The target is the tRNA(fMet)-specific endonuclease VapC.

Target sequence: MLKFMLDTNTCIFTIKNKPEHIRERFNLNTSRMCISSITLMELIYGAEKSLAPERNLAVVEGFISRLEVLDYDTQAAIHTGQIRAELARKGTPVGPYDQMIAGHAGSRGLVVVTNNLREFERIPGIRIEDWC

Starting minibinder sequence: RSERFEELLEEMAGYDDEEIEDKFDEYREEYFDEMDEEVAEADSEEEAEAIAYDYFDEFDDLFQAAFFR

Here is the predicted structure of the unmutated complex.
């Protein structure tokens, strides 16, 4: 049963194994972890924009083959819209892709794994863990 | 991209992955502090949002450029 949705930064830290034990924690929990297709889009963008796109795309493909990628669907969009409206009422901006990841995780009852606590703590109604 | 972005990217080009990871939280805090100051002085909700989205976009690019080098 899925429990955790990793944000984009946590995926990159896991790929690099920094901090040194994050990959081990990832390996122990792979059956309960996923990413949003929004995170996939961000990883593909980073790889395609890099100085070595073929190598970095292969790295991304190897990483995502070991976990589930969830399509950003209608329920994710509904939750994201609710989050965005609440953030606007508070005057506390959050990055648009981080809003989508939070809305996606919330729509599926998942915990967001992130070390970007200052930003994600602004988002109402989500649960977060920091594995770094 | 800002002059700060180019300076930080050049600095991190000499770092190994562990040094980048250690500096990531520090750079995020600096970007967030600057963003919050400018957002607080914005003349409208629309201007505040535009300011914040520029900061988030630039920081995401910095992070990915530093790691996907």

All structures and binding effects described here are predicted by computation, and none has been measured.

The first candidate combines F32D and A52M, and its predicted affinity is much lower than that of the starting design. The binder's Phe32, in helix 2, rests against target Arg118, Glu119 and Arg122, while its Ala52, in helix 3, meets target Pro93. Aspartate removes a broad ring and methionine adds bulk, but no reliable complex emerges to show which matters. The start remains the working design.

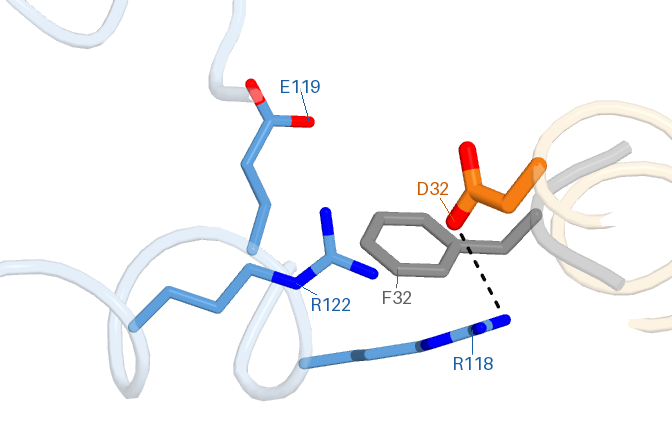
F32D beside target Arg118, Glu119 and Arg122, with the old side chain gray, the new one orange and target residues blue. Dashes in these pictures mark polar contacts in a single prediction; the text counts only contacts that most of the models share.

With D61I and F63Y, both in helix 3, predicted affinity is lower. In the working design, Asp61 forms a salt bridge with target Lys49, and Phe63 lies against target Asn9, Ile12 and Phe13. Isoleucine cannot keep the charge pair, and a tyrosine hydroxyl may suit that largely nonpolar patch poorly. Either could contribute, though this candidate's binding mode is uncertain.

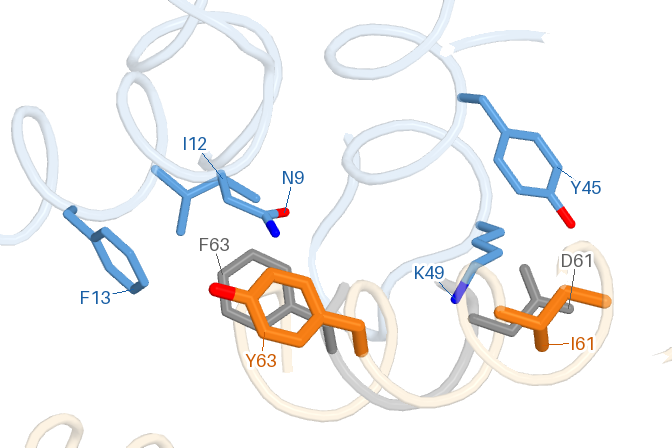
D61I and F63Y with target Asn9, Ile12, Phe13, Tyr45 and Lys49.

Pairing F32E with D33E lowers predicted affinity. Binder Phe32 and Asp33 both meet target Arg118, the first through packing and the second through a salt bridge, and the edited binder cannot be placed with confidence. Both candidates with an acid at position 32 fare poorly, suggesting that charge cannot replace the ring, although each carries another edit.

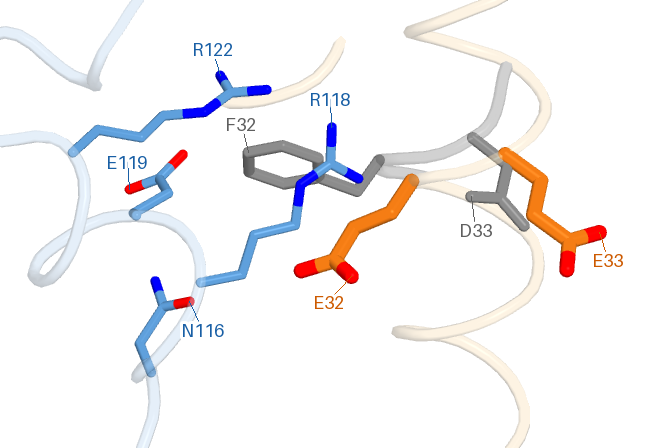
F32E and D33E near target Asn116, Arg118, Glu119 and Arg122.

Next comes F56S, in helix 3, and predicted affinity is much higher. Phe56 lies across target Pro93, Val94, Gly95 and Glu119, whereas serine only grazes Gly95 and Pro96. Its neighbors on the binder gain contacts, however: Glu49 with target Pro93, Ala52 with Val94, and Tyr53 with Gly95. The large ring probably holds the helix away from this target loop, so a residue with many contacts can still be an obstacle. F56S enters the working design.

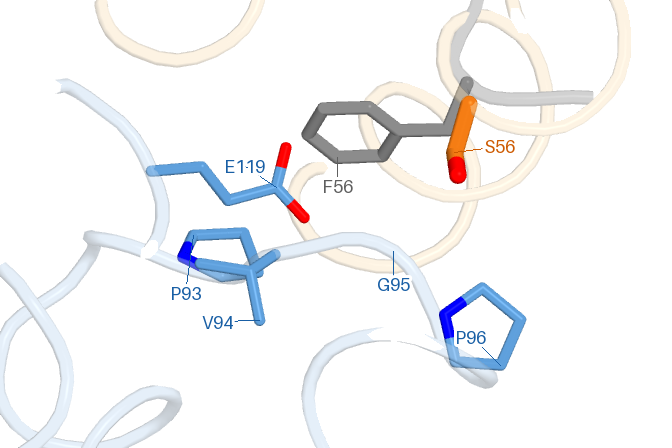
F56S beside target Pro93, Val94, Gly95, Pro96 and Glu119.

A52M on its own makes predicted affinity much lower. Binder Ala52 fits against target Pro93 and Val94, and with methionine there is no dependable bound arrangement. The likely reason is that the helix runs too close to the loop to admit a long side chain. This edit might also account for the first candidate's result.

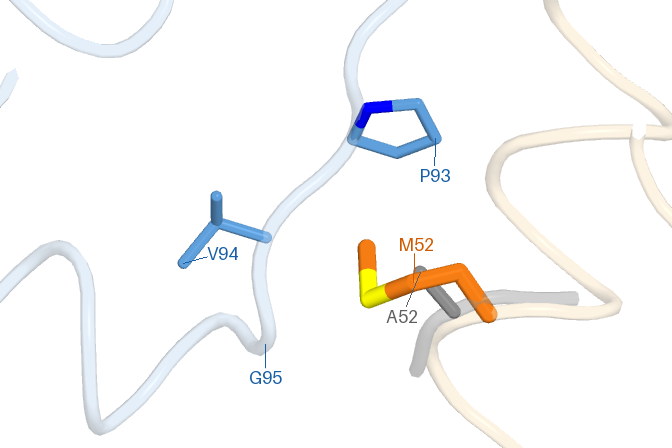
A52M facing target Pro93, Val94 and Gly95.

For the candidate carrying D36S and F67S, predicted affinity is lower. Asp36, in helix 2, forms salt bridges with target Arg118 and Arg122, while serine offers only a hydrogen bond to Arg122. In helix 3, Phe67 leans on target Ile12 and Lys16, while serine is left with a backbone hydrogen bond to Lys16. Charge pairing and nonpolar packing disappear together, so their costs cannot be separated.

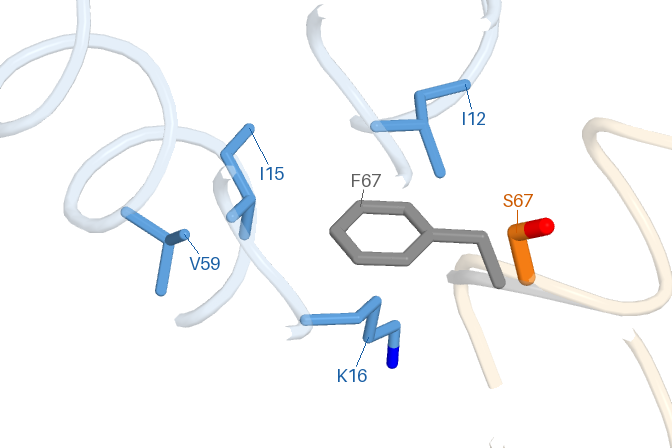
F67S with target Ile12, Ile15, Lys16 and Val59.

D61G leaves predicted affinity about the same. In the working design, Asp61 only brushes the target's Tyr45, and glycine makes no lasting contact. This side chain appears to contribute little here, and the edit is not carried forward.

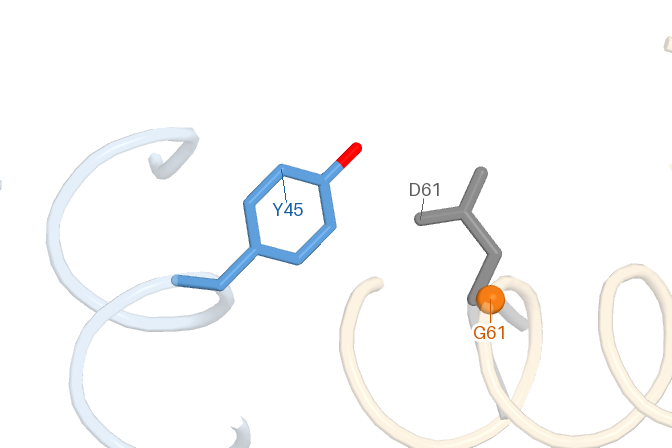
D61G near the target's Tyr45.

After the edit D36W, predicted affinity is much lower. Tryptophan cannot reproduce the salt bridges from binder Asp36 to target Arg118 and Arg122, and the complex is no longer modelled reliably. Together with the serine candidate, this suggests that the arginines favor a negative partner, with bulk perhaps adding a further penalty.

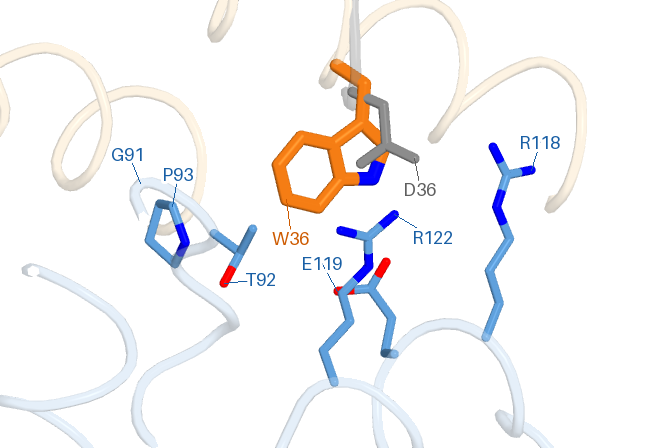
D36W among target Pro93, Arg118, Glu119 and Arg122.

E21A and E45Y together give higher predicted affinity. Glu21, in helix 2, contacts target Phe13, Lys18 and Pro19, and alanine retains only a light touch on the first two. In helix 3, Glu45 reaches just target Ala88, whereas tyrosine spreads over Leu87, Ala88, Gly91 and Pro93. Elsewhere, binder Asp17 loses contact with target Lys18, and binder Ala52 with target Val94. The ring's wider coverage plausibly outweighs these losses, though neither edit is tested alone. Both join the working design.

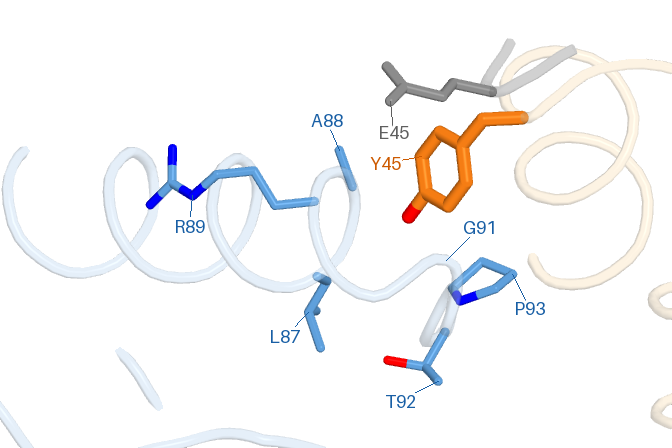
E45Y beside target Leu87, Ala88, Gly91 and Pro93.

When Y53E is combined with R69Y, predicted affinity is much lower. Tyr53, in helix 3, covers target Gly95 and Pro96 and hydrogen-bonds to Gln99, while glutamate keeps only the Pro96 contact. At the binder's tail, Arg69 makes a backbone hydrogen bond to target Arg55, which tyrosine scarcely reaches. Binder Glu49 also leaves target Pro93, although binder Arg28 gains a hydrogen bond to target Asn115. Losing the ring and hydroxyl of Tyr53 is a reasonable explanation, but the tail edit may share responsibility.

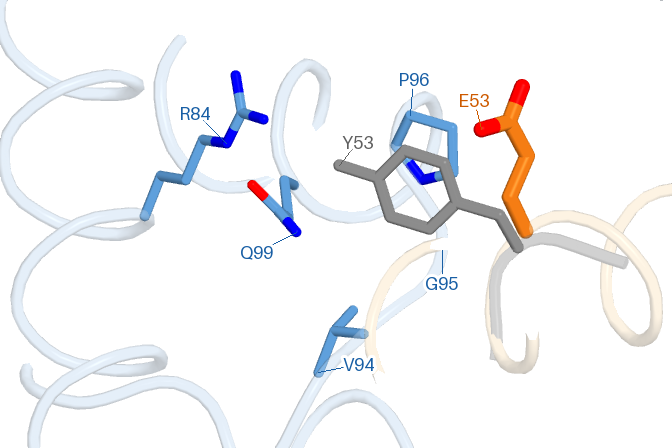
Y53E with target Arg84, Gly95, Pro96 and Gln99.

The single edit F67L yields lower predicted affinity. Leucine preserves the packing against target Ile12 and Lys16 and the backbone hydrogen bond to Lys16, but it misses Phe13. Binder Ala21 settles against that target ring, while binder Gln64 loses its hydrogen bond to the backbone of target Gly46. Hydrophobic character alone seems insufficient at position 67, where the reach of an aromatic ring probably matters.

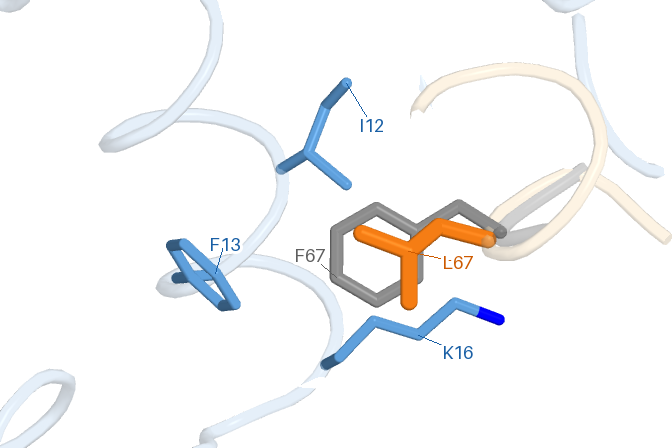
F67L against target Ile12, Phe13 and Lys16.

With Y45I, predicted affinity is lower. The binder's Tyr45 spans target Leu87, Ala88, Gly91 and Pro93, but isoleucine meets only Ala88. Target Pro93 also exchanges its contact with binder Val39 for one with Ala48. A compact, branched side chain apparently covers this surface less well than a flat ring.

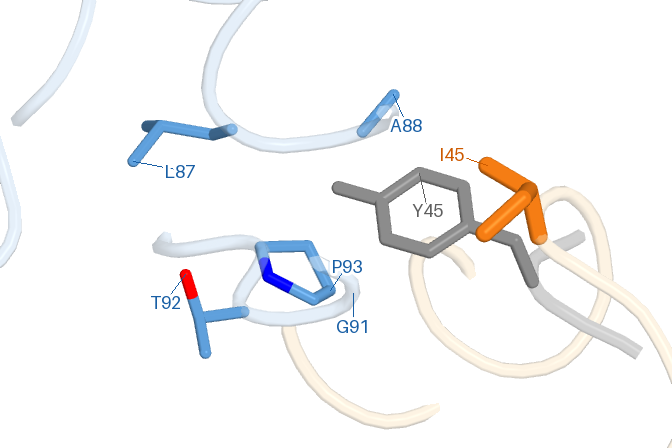
Y45I beside target Leu87, Ala88, Gly91 and Pro93.

A candidate with D17N and Y45P also has lower predicted affinity. Binder position 17, in helix 2, touches target Lys16 as either aspartate or asparagine. Proline at 45 reduces the tyrosine's broad footprint to a glancing contact with target Ala88, even as binder Ala48 and Ala52 pick up target Pro93 and Val94, respectively. Lost ring coverage would fit the isoleucine result, though proline may also strain the helix and D17N removes a charge.

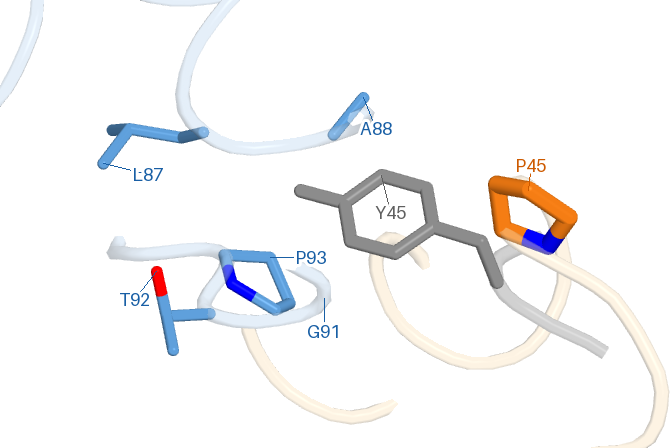
Y45P near target Leu87, Ala88, Gly91 and Pro93.

Y27L and F32Y, both in helix 2, bring higher predicted affinity. Position 27 has no persistent target contact before or after. Tyr32 keeps the phenylalanine's packing against target Arg118 and Glu119, extends it to Asn116, and adds hydrogen bonds to Asn116 and Glu119. A hydroxyl that finds polar partners while the ring keeps its contacts is the likeliest source of the gain, although an indirect effect of Leu27 remains possible. The working design takes both edits.

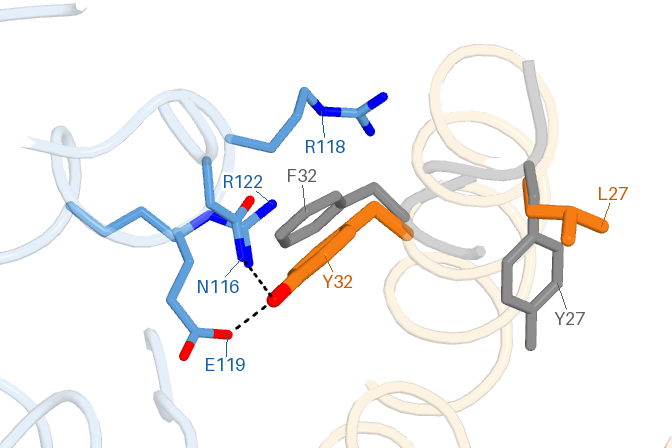
Y27L and F32Y, shown with target Asn116, Arg118, Glu119 and Arg122.

F63I leaves predicted affinity essentially unchanged. Isoleucine holds on to target Asn9 and Ile12 but gives up Phe13. Meanwhile, binder Asp60 gains a hydrogen bond to target Asn9, and binder Asp17 shifts from target Lys16 to Lys18. These changes may offset one another, and the working design keeps Phe63.

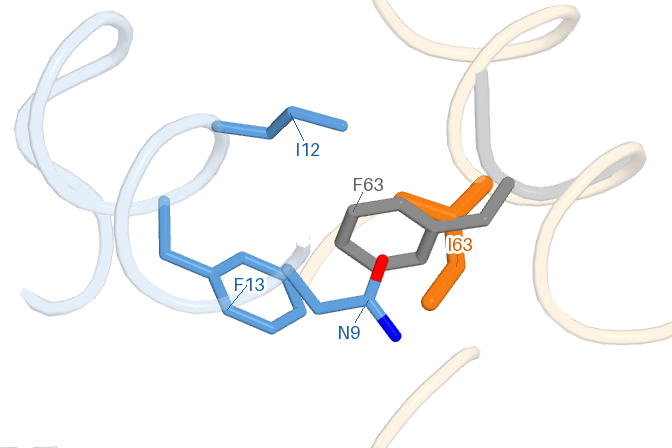
F63I facing target Asn9, Ile12 and Phe13.

With F63M and F68N, predicted affinity stays about level. Methionine reaches target Asn9, Ile12 and Phe13, just as Phe63 does. In the binder's tail, Phe68 contacts target Ile12, Gly46, Asn56 and Val60. Asparagine retains only the packing and backbone hydrogen bond with Asn56, but it adds a hydrogen bond to the backbone of Gly46 as binder Gln64 loses its own. Binder Asp17 also gains target Lys18. The new contacts may compensate for lost packing, and neither edit is kept.

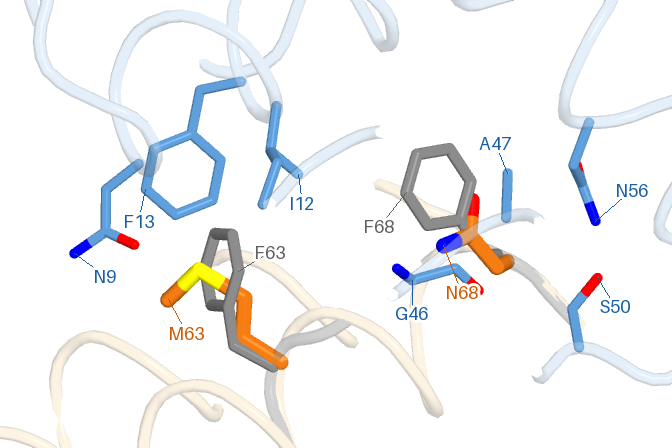
F63M and F68N with target Asn9, Ile12, Phe13, Gly46 and Asn56.

The best design overall carries E21A, Y27L, F32Y, E45Y and F56S. Its interface is modelled with confidence, and its predicted affinity is much higher than that of the start.

Final sequence: RSERFEELLEEMAGYDDEEIADKFDELREEYYDEMDEEVAEADSYEEAEAIAYDYSDEFDDLFQAAFFR

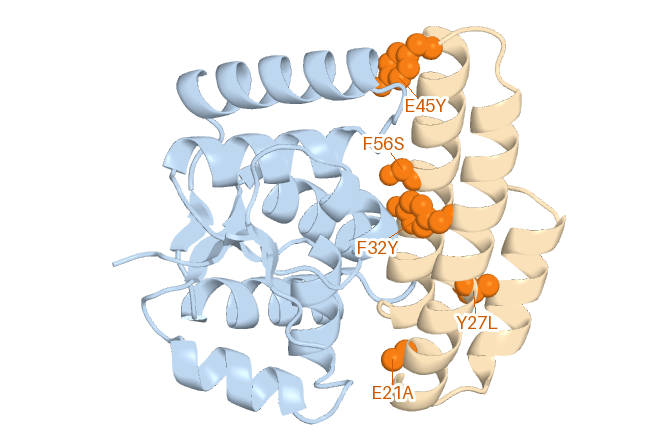
The final complex, with the target pale blue, the binder pale orange and the side chains changed from the start as orange spheres.

Against VapC, the predictions favor a binder whose helix 3 lies close to the target loop around Pro93. That means small side chains at binder positions 52 and 56, with tyrosine at 45 to cover the surface from target Leu87 to Pro93, and probably tyrosine at 53 to reach target Gln99. On helix 2, they favor tyrosine at 32 for target Asn116 and Glu119, and aspartate at 36 for target Arg118 and Arg122.

Near target Ile12 and Phe13, the predicted preference is for phenylalanine at binder position 67, while 63 accepts isoleucine or methionine. Binder positions 61 and 68 also appear tolerant of the smaller residues glycine and asparagine, respectively. The predictions argue against bulk at 52 or 56, loss of the negative charge at 36, and removal of the rings at 45 or 67. Acids at 32 or 53 look unfavorable too, though that evidence comes only from paired edits.